Researcher: The target is a DUF192 domain-containing protein from Clostridia: MRVLNCKNNQVLVTNLRIANTFFKRLKGLMGEKSLTEGEGLLIIPCNFIHTFFMRFPIGAVFLDNKDYVVKTMEIKPFRISSVVYKAIKVLELPGGVIRKGLVQEGDRLIFIED

The starting antibody Fv, numbered sequentially along each chain, is: VH: EVQLVQSGAEVKKPGASVKVSCKASGYRLFLFYMYWVRQAPGQGLEWIGEIGPLAGNTNFNEKFKSRATLTVDTSTSTAYLELSSLRSEDTAVYYCARGTNAAYWGQGTLVTVSS VL: DIQMTQSPSSLSASVGDRVTITCKASQNTQPVVAWFQQKPGKAPKGLIYSATSLLSGVPSRFSGSGSGTDFTLTISSLQPEDFATYYCQQDDRDHLTFGQGTKVEIK

Co-folded model of the target and the binder:
């Protein structure tokens, strides 16, 4: 499954993983060495995240029910985010994706099955 | 593969209600919006409304807002459209479709409203 | 609500012709525009998403272009299986709107 940003059809993720069970959502990316370019994790349902026991920073993209970006943040390991009340899912991307301007608040994302 | 399988054709009288089902397989229904669209004979496509899977939130074409109800049963992966106070102009093929950019459509359900 | 005005409403063409169908939005939005093909008695089939992106399994003779208010579906070399009705669609967050359709007939 791929993830695109509609504003220029920019590919954000080429290989999406999904965390949709209690244990998978809690685990997230804990214990992994890195998140490389083209990788991403979708956590659903979700309106806040933690980075406890993570080895690397991430870009967090908070999405509403129509996949509009309601908040973005770069998060270091061993942090917890505030609750984002409008969000129902979170896309976790490699650190720096948000700083590069590849995704911004108000953007719309598309999830494409291959 | 992703499939959307709809319930069979229905014949109704004016003033009745109809409930059309759409069973999803090959993907997780909770990830994507479900759209409902209809097509009257010889006419184009008309959007009825949409339902988000997680919170059950809905958005409707104003034309149908007072008469249409959308629901999802996640345990059976089935979405439902109920349309009440049927009129002869509601005669159409009713489709479910997944998401805004992916083109998975049900096979259609003919609803005929005649006196 | 955004209206999608599609033109022409019908056209006749021969196998091998280049076919162009246009769709005009009543307002400039950040358009999530899609194109669909429908044959008689069949459900619509997606061709193009996000104005320009080709869906998997759709032949490369189909292409989408446009931005702002003006969008175009092009079939570079019409094939026998391409005789159908084509619809544009936009999604502006709150509403989906379809064009009225373009019937492509064999000459």

Modeller: All structures and outcomes here are computed predictions, not assay measurements.

Researcher: The first step pairs VH E50V with VL Y49S. The glutamate forms a salt bridge with target K66, and the tyrosine rests on target L4 and I112. What happens?

Modeller: The modelled interface deteriorates. The valine has no steady partner and the serine only grazes target I112. VL D94 picks up a bridge to target K66, apparently without making up for the losses. Either mutation could be responsible.

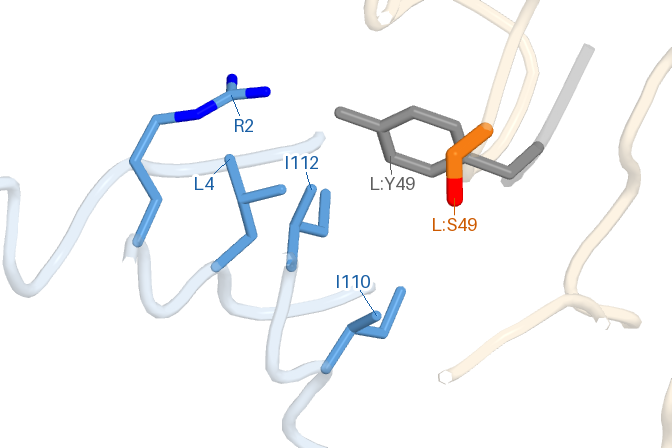
VL Y49S beside target R2, L4, I110 and I112, with the old side chain gray, the new one orange and target residues blue. Dashes in these pictures mark polar contacts in a single prediction; some don't hold up in repeat predictions, and the text doesn't count them.

Researcher: What about VL Y49W at that same site, with VH T100Y, where the threonine brushes target R108?

Modeller: That is a poorer predicted binder. The tryptophan keeps target L4 and I112 and adds I110, while the new tyrosine only skims target K66 and R108. These contacts don't explain the decline.

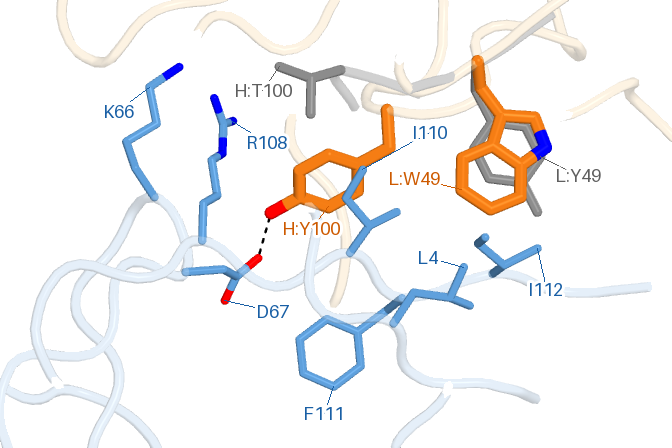
VL Y49W and VH T100Y with target L4, K66, R108, I110 and I112.

Researcher: Next come VH Y35K and VL S50G. The tyrosine just reaches target K66, and the serine hydrogen-bonds to target N9 through backbone and side chain.

Modeller: The predicted effect is neutral, and neither is kept. The lysine makes no steady contact, and both the glycine and VL S53 lose the bonding to target N9, so those bonds may be dispensable.

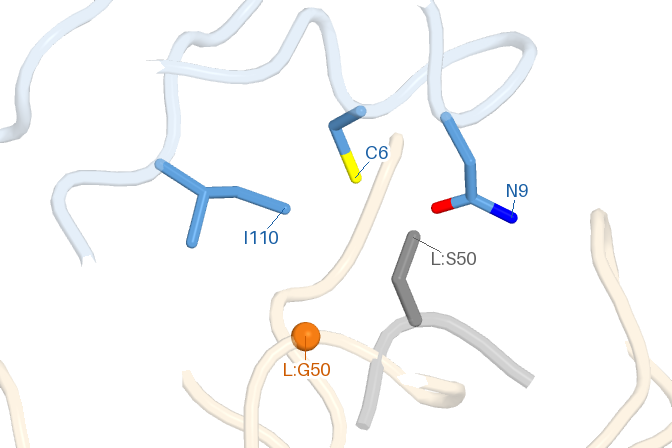
VL S50G near target C6, N9 and I110.

Researcher: And VH N101K with VL R93F? The asparagine grazes target I112. The arginine bridges to target D64, lies against Y68 and has a backbone hydrogen bond to K66.

Modeller: The pair is predicted to diminish binding sharply. The complex has no reliable arrangement, so new contacts cannot be read. Losing the arginine's interactions is a plausible cause, but the lysine may contribute.

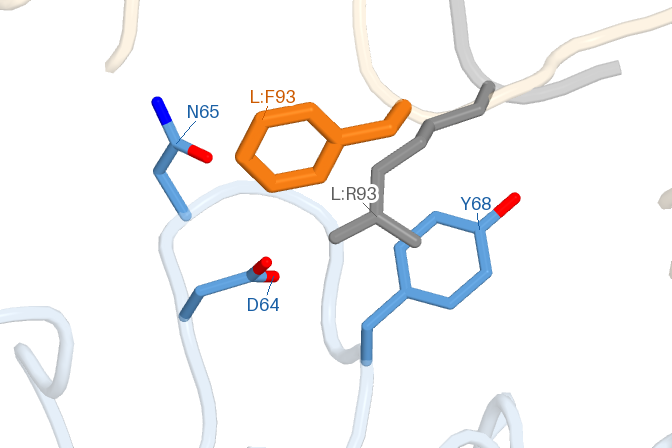
VL R93F with target D64, N65 and Y68.

Researcher: VH G52Y replaces a CDR-H2 glycine that has no steady target contact. How does it fare?

Modeller: The modelled interface improves, and this becomes the working design. The tyrosine lies against target N65 and I88 and hydrogen-bonds to K89. Its ring probably fills vacant space, while its hydroxyl suits the polar edge.

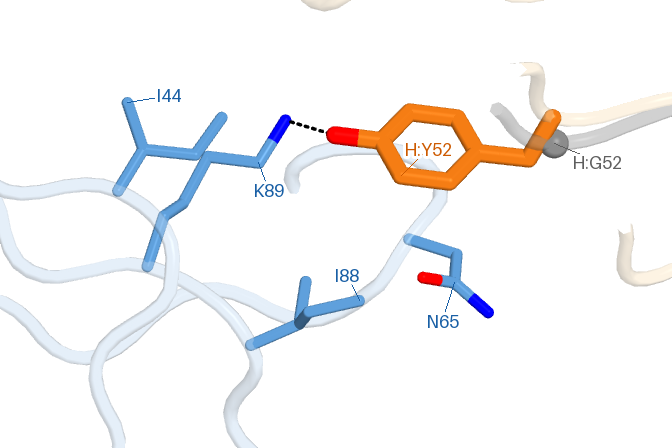
VH G52Y among target I44, N65, I88 and K89.

Researcher: What does VL P31N do? The proline sits against target C6 and K7.

Modeller: It is predicted to be harmless, but is not carried forward. The asparagine hydrogen-bonds to the backbone of target K7, perhaps an even trade for the lost packing.

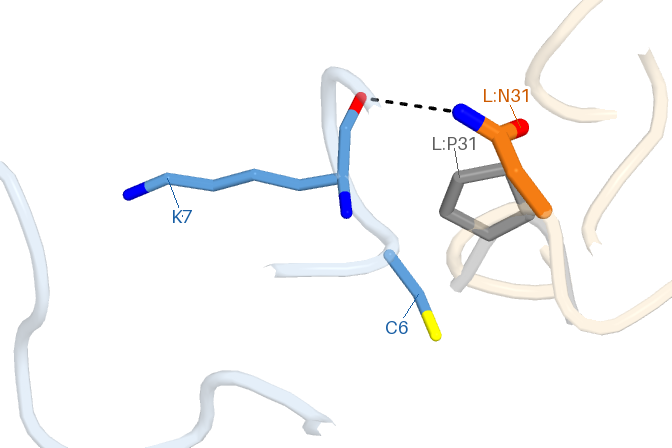
VL P31N beside target C6 and K7.

Researcher: Now take VH Y33E with VL V32I. The tyrosine leans on target K66, and the valine on target C6 and R108.

Modeller: The predicted effect is strongly negative. Yet the glutamate bridges to target K66, and the isoleucine keeps its partners and adds target I110. Neighbouring VL Q30 and VL P31 lose contacts, but this step alone cannot assign the blame.

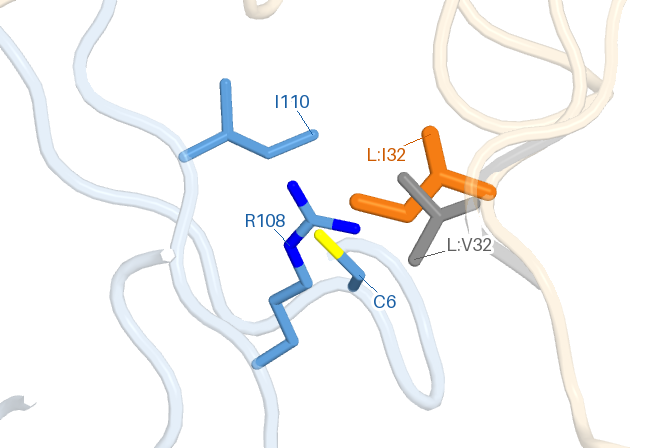
VL V32I with target C6, R108 and I110.

Researcher: And VH Y33E alone, replacing that ring against target K66?

Modeller: It is a much poorer predicted binder, so this mutation is enough to do the damage. Here the glutamate scarcely reaches target N65 and K66. An opposite charge seems to be no substitute for a ring against that lysine.

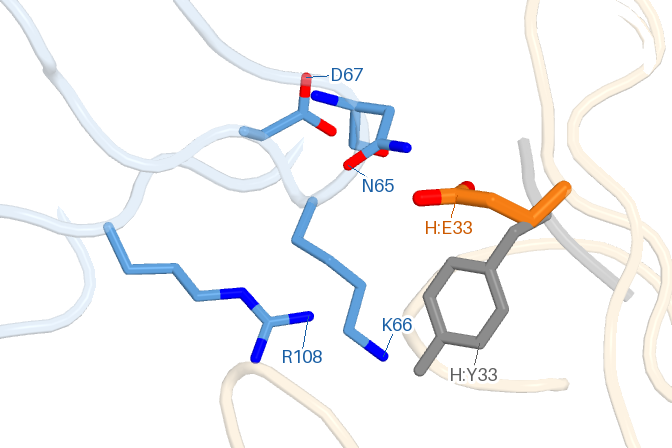
VH Y33E near target N65, K66, D67 and R108.

Researcher: VH R28I changes a CDR-H1 arginine resting on target I18. What follows?

Modeller: Predicted binding hardly moves, and the working design stays. The isoleucine also meets target I18, while nearby packing rearranges. This suggests that the contact does not need a charge.

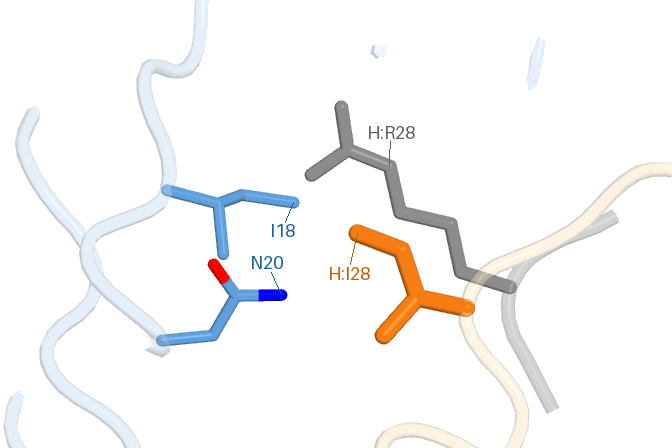
VH R28I beside target I18 and N20.

Researcher: How about VL S53N with VL D92T? The serine hydrogen-bonds to target N9, and the aspartate to target Y68.

Modeller: Together they are predicted to boost binding, and both join the working design. The asparagine preserves the bond to target N9, and the threonine makes a backbone hydrogen bond to target K66. Some CDR-L1 contacts disappear, so the source of the gain is unclear, and neither mutation can take sole credit.

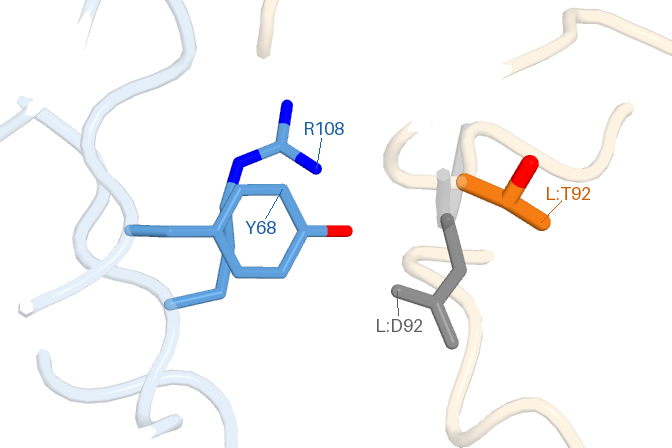
VL D92T with target Y68 and R108.

Researcher: The next step combines VH R28I with VH F32Y. The arginine touches target I18, and the phenylalanine now lies against target E113.

Modeller: The modelled interface is about as good as before, so neither is adopted. The isoleucine retains target I18, and the tyrosine hydrogen-bonds to target E113 and the backbone of F111. Those bonds may merely repay the cost of taking a hydroxyl out of water.

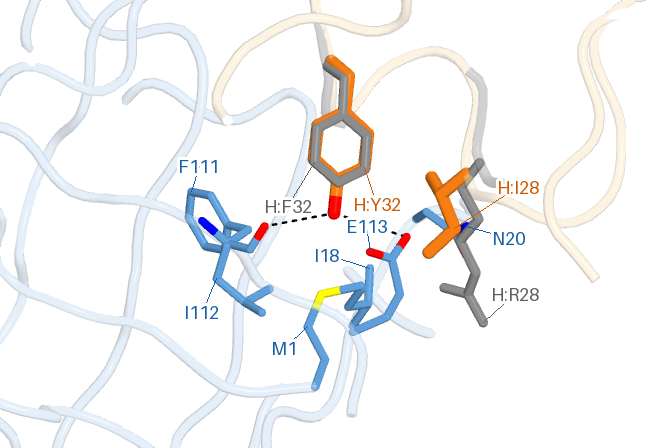
VH F32Y and VH R28I with target M1, I18, N20, F111 and E113.

Researcher: What of VH L31I with VH R98Q? The leucine contacts target M1 and I18, and the arginine forms a salt bridge with target E113.

Modeller: The combination is predicted to be harmful. The isoleucine keeps target I18 and gains a backbone hydrogen bond to K89, but the glutamine has no stable partner. The lost bridge is a likely cause, although VH R28 now pairs with target E113 and neither mutation is tested alone.

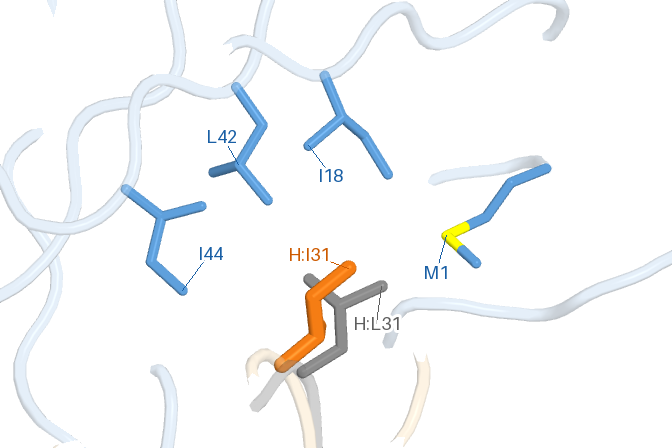
VH L31I among target M1, I18, L42 and I44.

Researcher: Then come VH Y27N and VH Y52H. The first tyrosine brushes target E113, and the second currently rests on target N65 and K66.

Modeller: The result is a poorer predicted binder. The asparagine has no steady contact, and the histidine meets target N65 and I88. The smaller ring may fill the site less well, or VH Y27 may support its loop's shape.

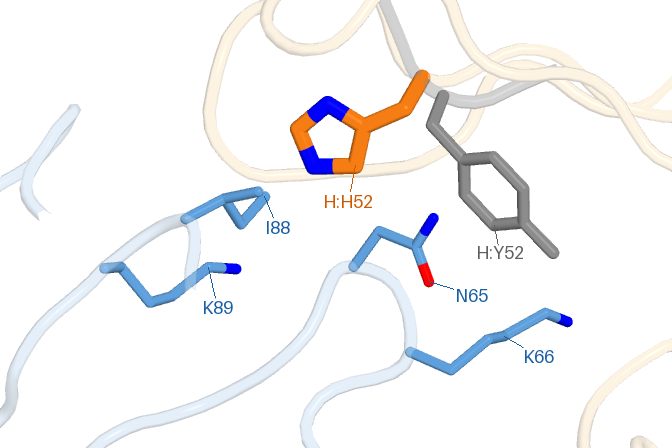
VH Y52H with target N65, K66, I88 and K89.

Researcher: What if VH Y33R replaces the tyrosine lying on target K66?

Modeller: The predicted effect is negative. The arginine puts a positive charge close to target K66 and R108, which probably repel it. Since glutamate also does poorly here, losing the ring may be the shared problem.

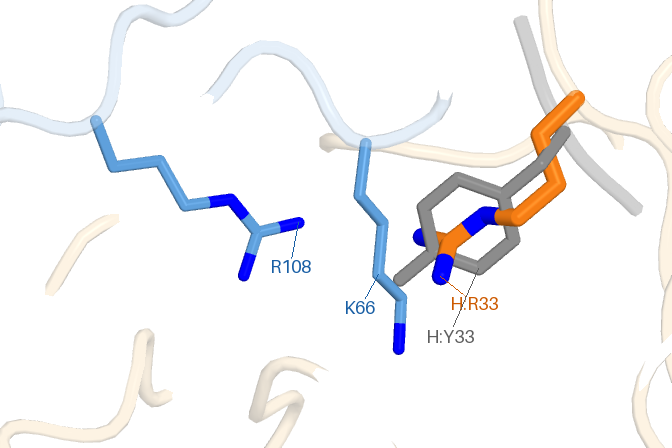
VH Y33R near target K66 and R108.

Researcher: VH L54P alters a CDR-H2 leucine nestled against target I44, P45 and I88. How does that go?

Modeller: The modelled interface deteriorates severely. Of those partners, proline keeps only target I44. It probably lacks the reach to cover this hydrophobic patch, and its rigid backbone may also strain the loop.

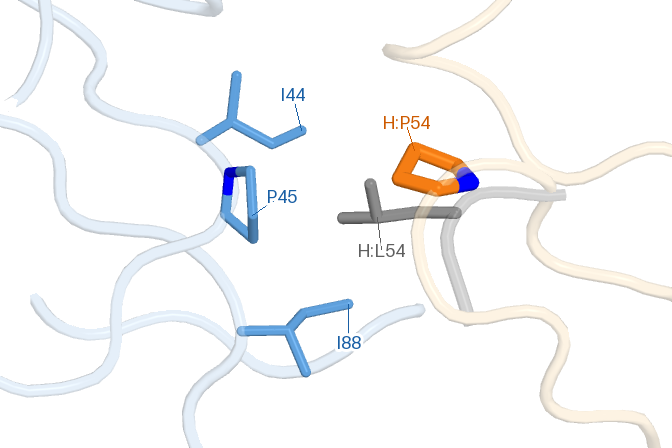
VH L54P beside target I44, P45 and I88.

Researcher: And VH R28F with VL T52S? The arginine lies on target I18, and the threonine hydrogen-bonds to target N9.

Modeller: This pair is predicted to be helpful, and both enter the working design. The phenylalanine spreads over target I18, N20 and I44, displacing VH F30, while the serine keeps the bond to target N9. VH Y52 also regains target I88 and K89. The new aromatic packing is a plausible explanation, though no variant isolates it.

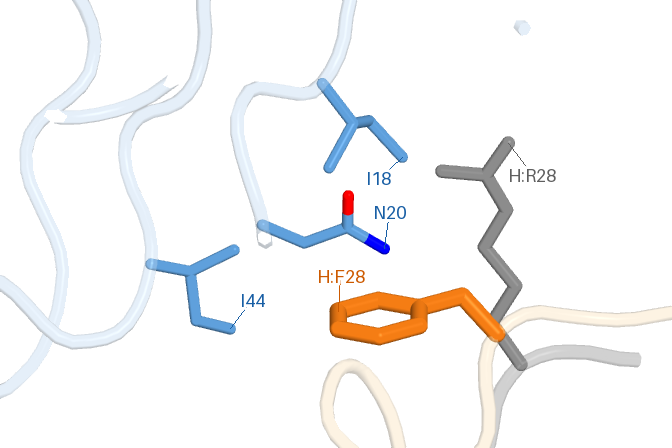
VH R28F with target I18, N20 and I44.

Researcher: VL Y49E changes the framework tyrosine, which now hydrogen-bonds to target R2 and touches I112. What is the effect?

Modeller: Predicted binding is essentially unchanged, and the tyrosine stays. The glutamate still lies against target I112. Elsewhere, VH V2 and VH Y104 reach target E113 and VH Y35 bonds to target K66, which may compensate for the missing ring.

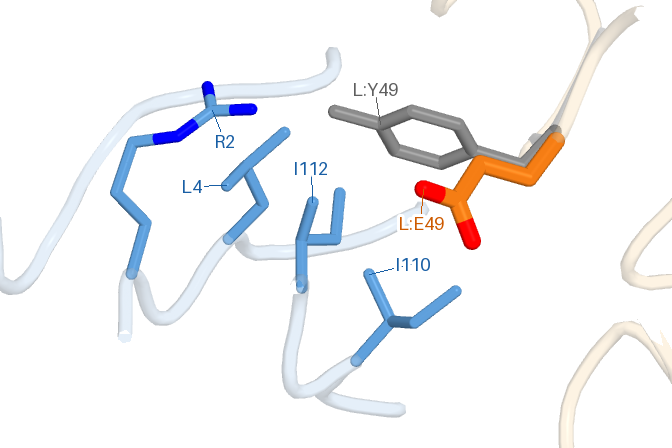
VL Y49E near target R2, L4, I110 and I112.

Researcher: How about VH L54V with VH N101F? The leucine covers target I44, P45 and I88, while the asparagine only skims target I110.

Modeller: They are predicted to diminish binding. The phenylalanine settles against target I110, and the valine keeps target I44 and I88 but loses P45. As with proline, shorter reach may be the trouble, though the phenylalanine could share the blame.

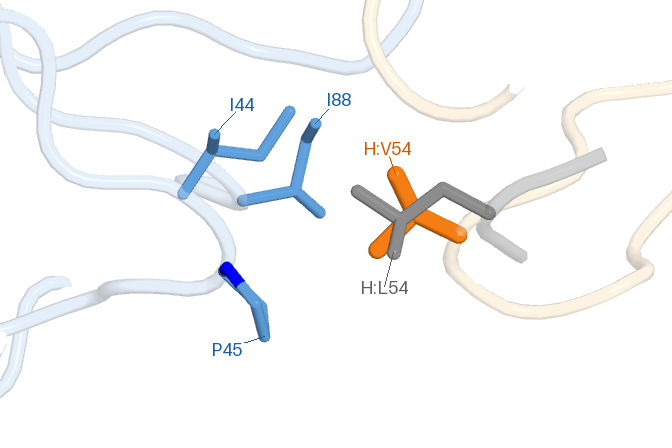
VH L54V beside target I44, P45 and I88.

Researcher: Which design comes out best overall?

Modeller: The one carrying VH R28F, VH G52Y, VL T52S, VL S53N and VL D92T. It is a far better predicted binder than the start, with a confidently modelled interface: VH: EVQLVQSGAEVKKPGASVKVSCKASGYFLFLFYMYWVRQAPGQGLEWIGEIYPLAGNTNFNEKFKSRATLTVDTSTSTAYLELSSLRSEDTAVYYCARGTNAAYWGQGTLVTVSS VL: DIQMTQSPSSLSASVGDRVTITCKASQNTQPVVAWFQQKPGKAPKGLIYSASNLLSGVPSRFSGSGSGTDFTLTISSLQPEDFATYYCQQDTRDHLTFGQGTKVEIK

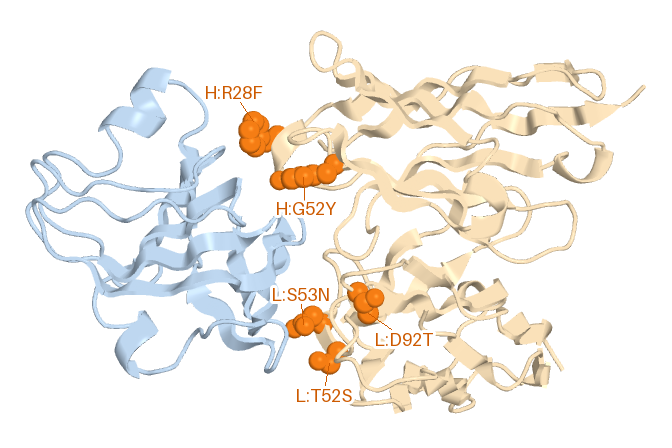
The whole final complex, with the target pale blue, the binder pale orange and side chains that differ from the start as orange spheres.

Researcher: So what does this target want from a binder?

Modeller: The predictions favor large aromatic or hydrophobic side chains across CDR-H1 and CDR-H2. Single mutations give the clearest support for tyrosine at VH 52 against target N65, I88 and K89, tyrosine at VH 33 against target K66, and leucine at VH 54 over target I44, P45 and I88. Phenylalanine at VH 28, covering target I18, N20 and I44, is favored as part of a pair, as are the retained VL mutations.

Around that packing, they favor matched charges: VH E50 with target K66, VL D91 with target K66 and R108, VH R98 with target E113, and VL R93 with target D64. That evidence is less direct, since VL D91 is never varied and the others change only alongside a second mutation. Small polar residues at VL 50, 52 and 53 bond to target N9, though some of those bonds appear expendable, and VL 49 accepts either tyrosine or glutamate.

The predictions argue against a charge of either sign at VH 33, a shorter side chain at VH 54, and removing the established salt bridges. An added contact alone is no assurance of better predicted binding.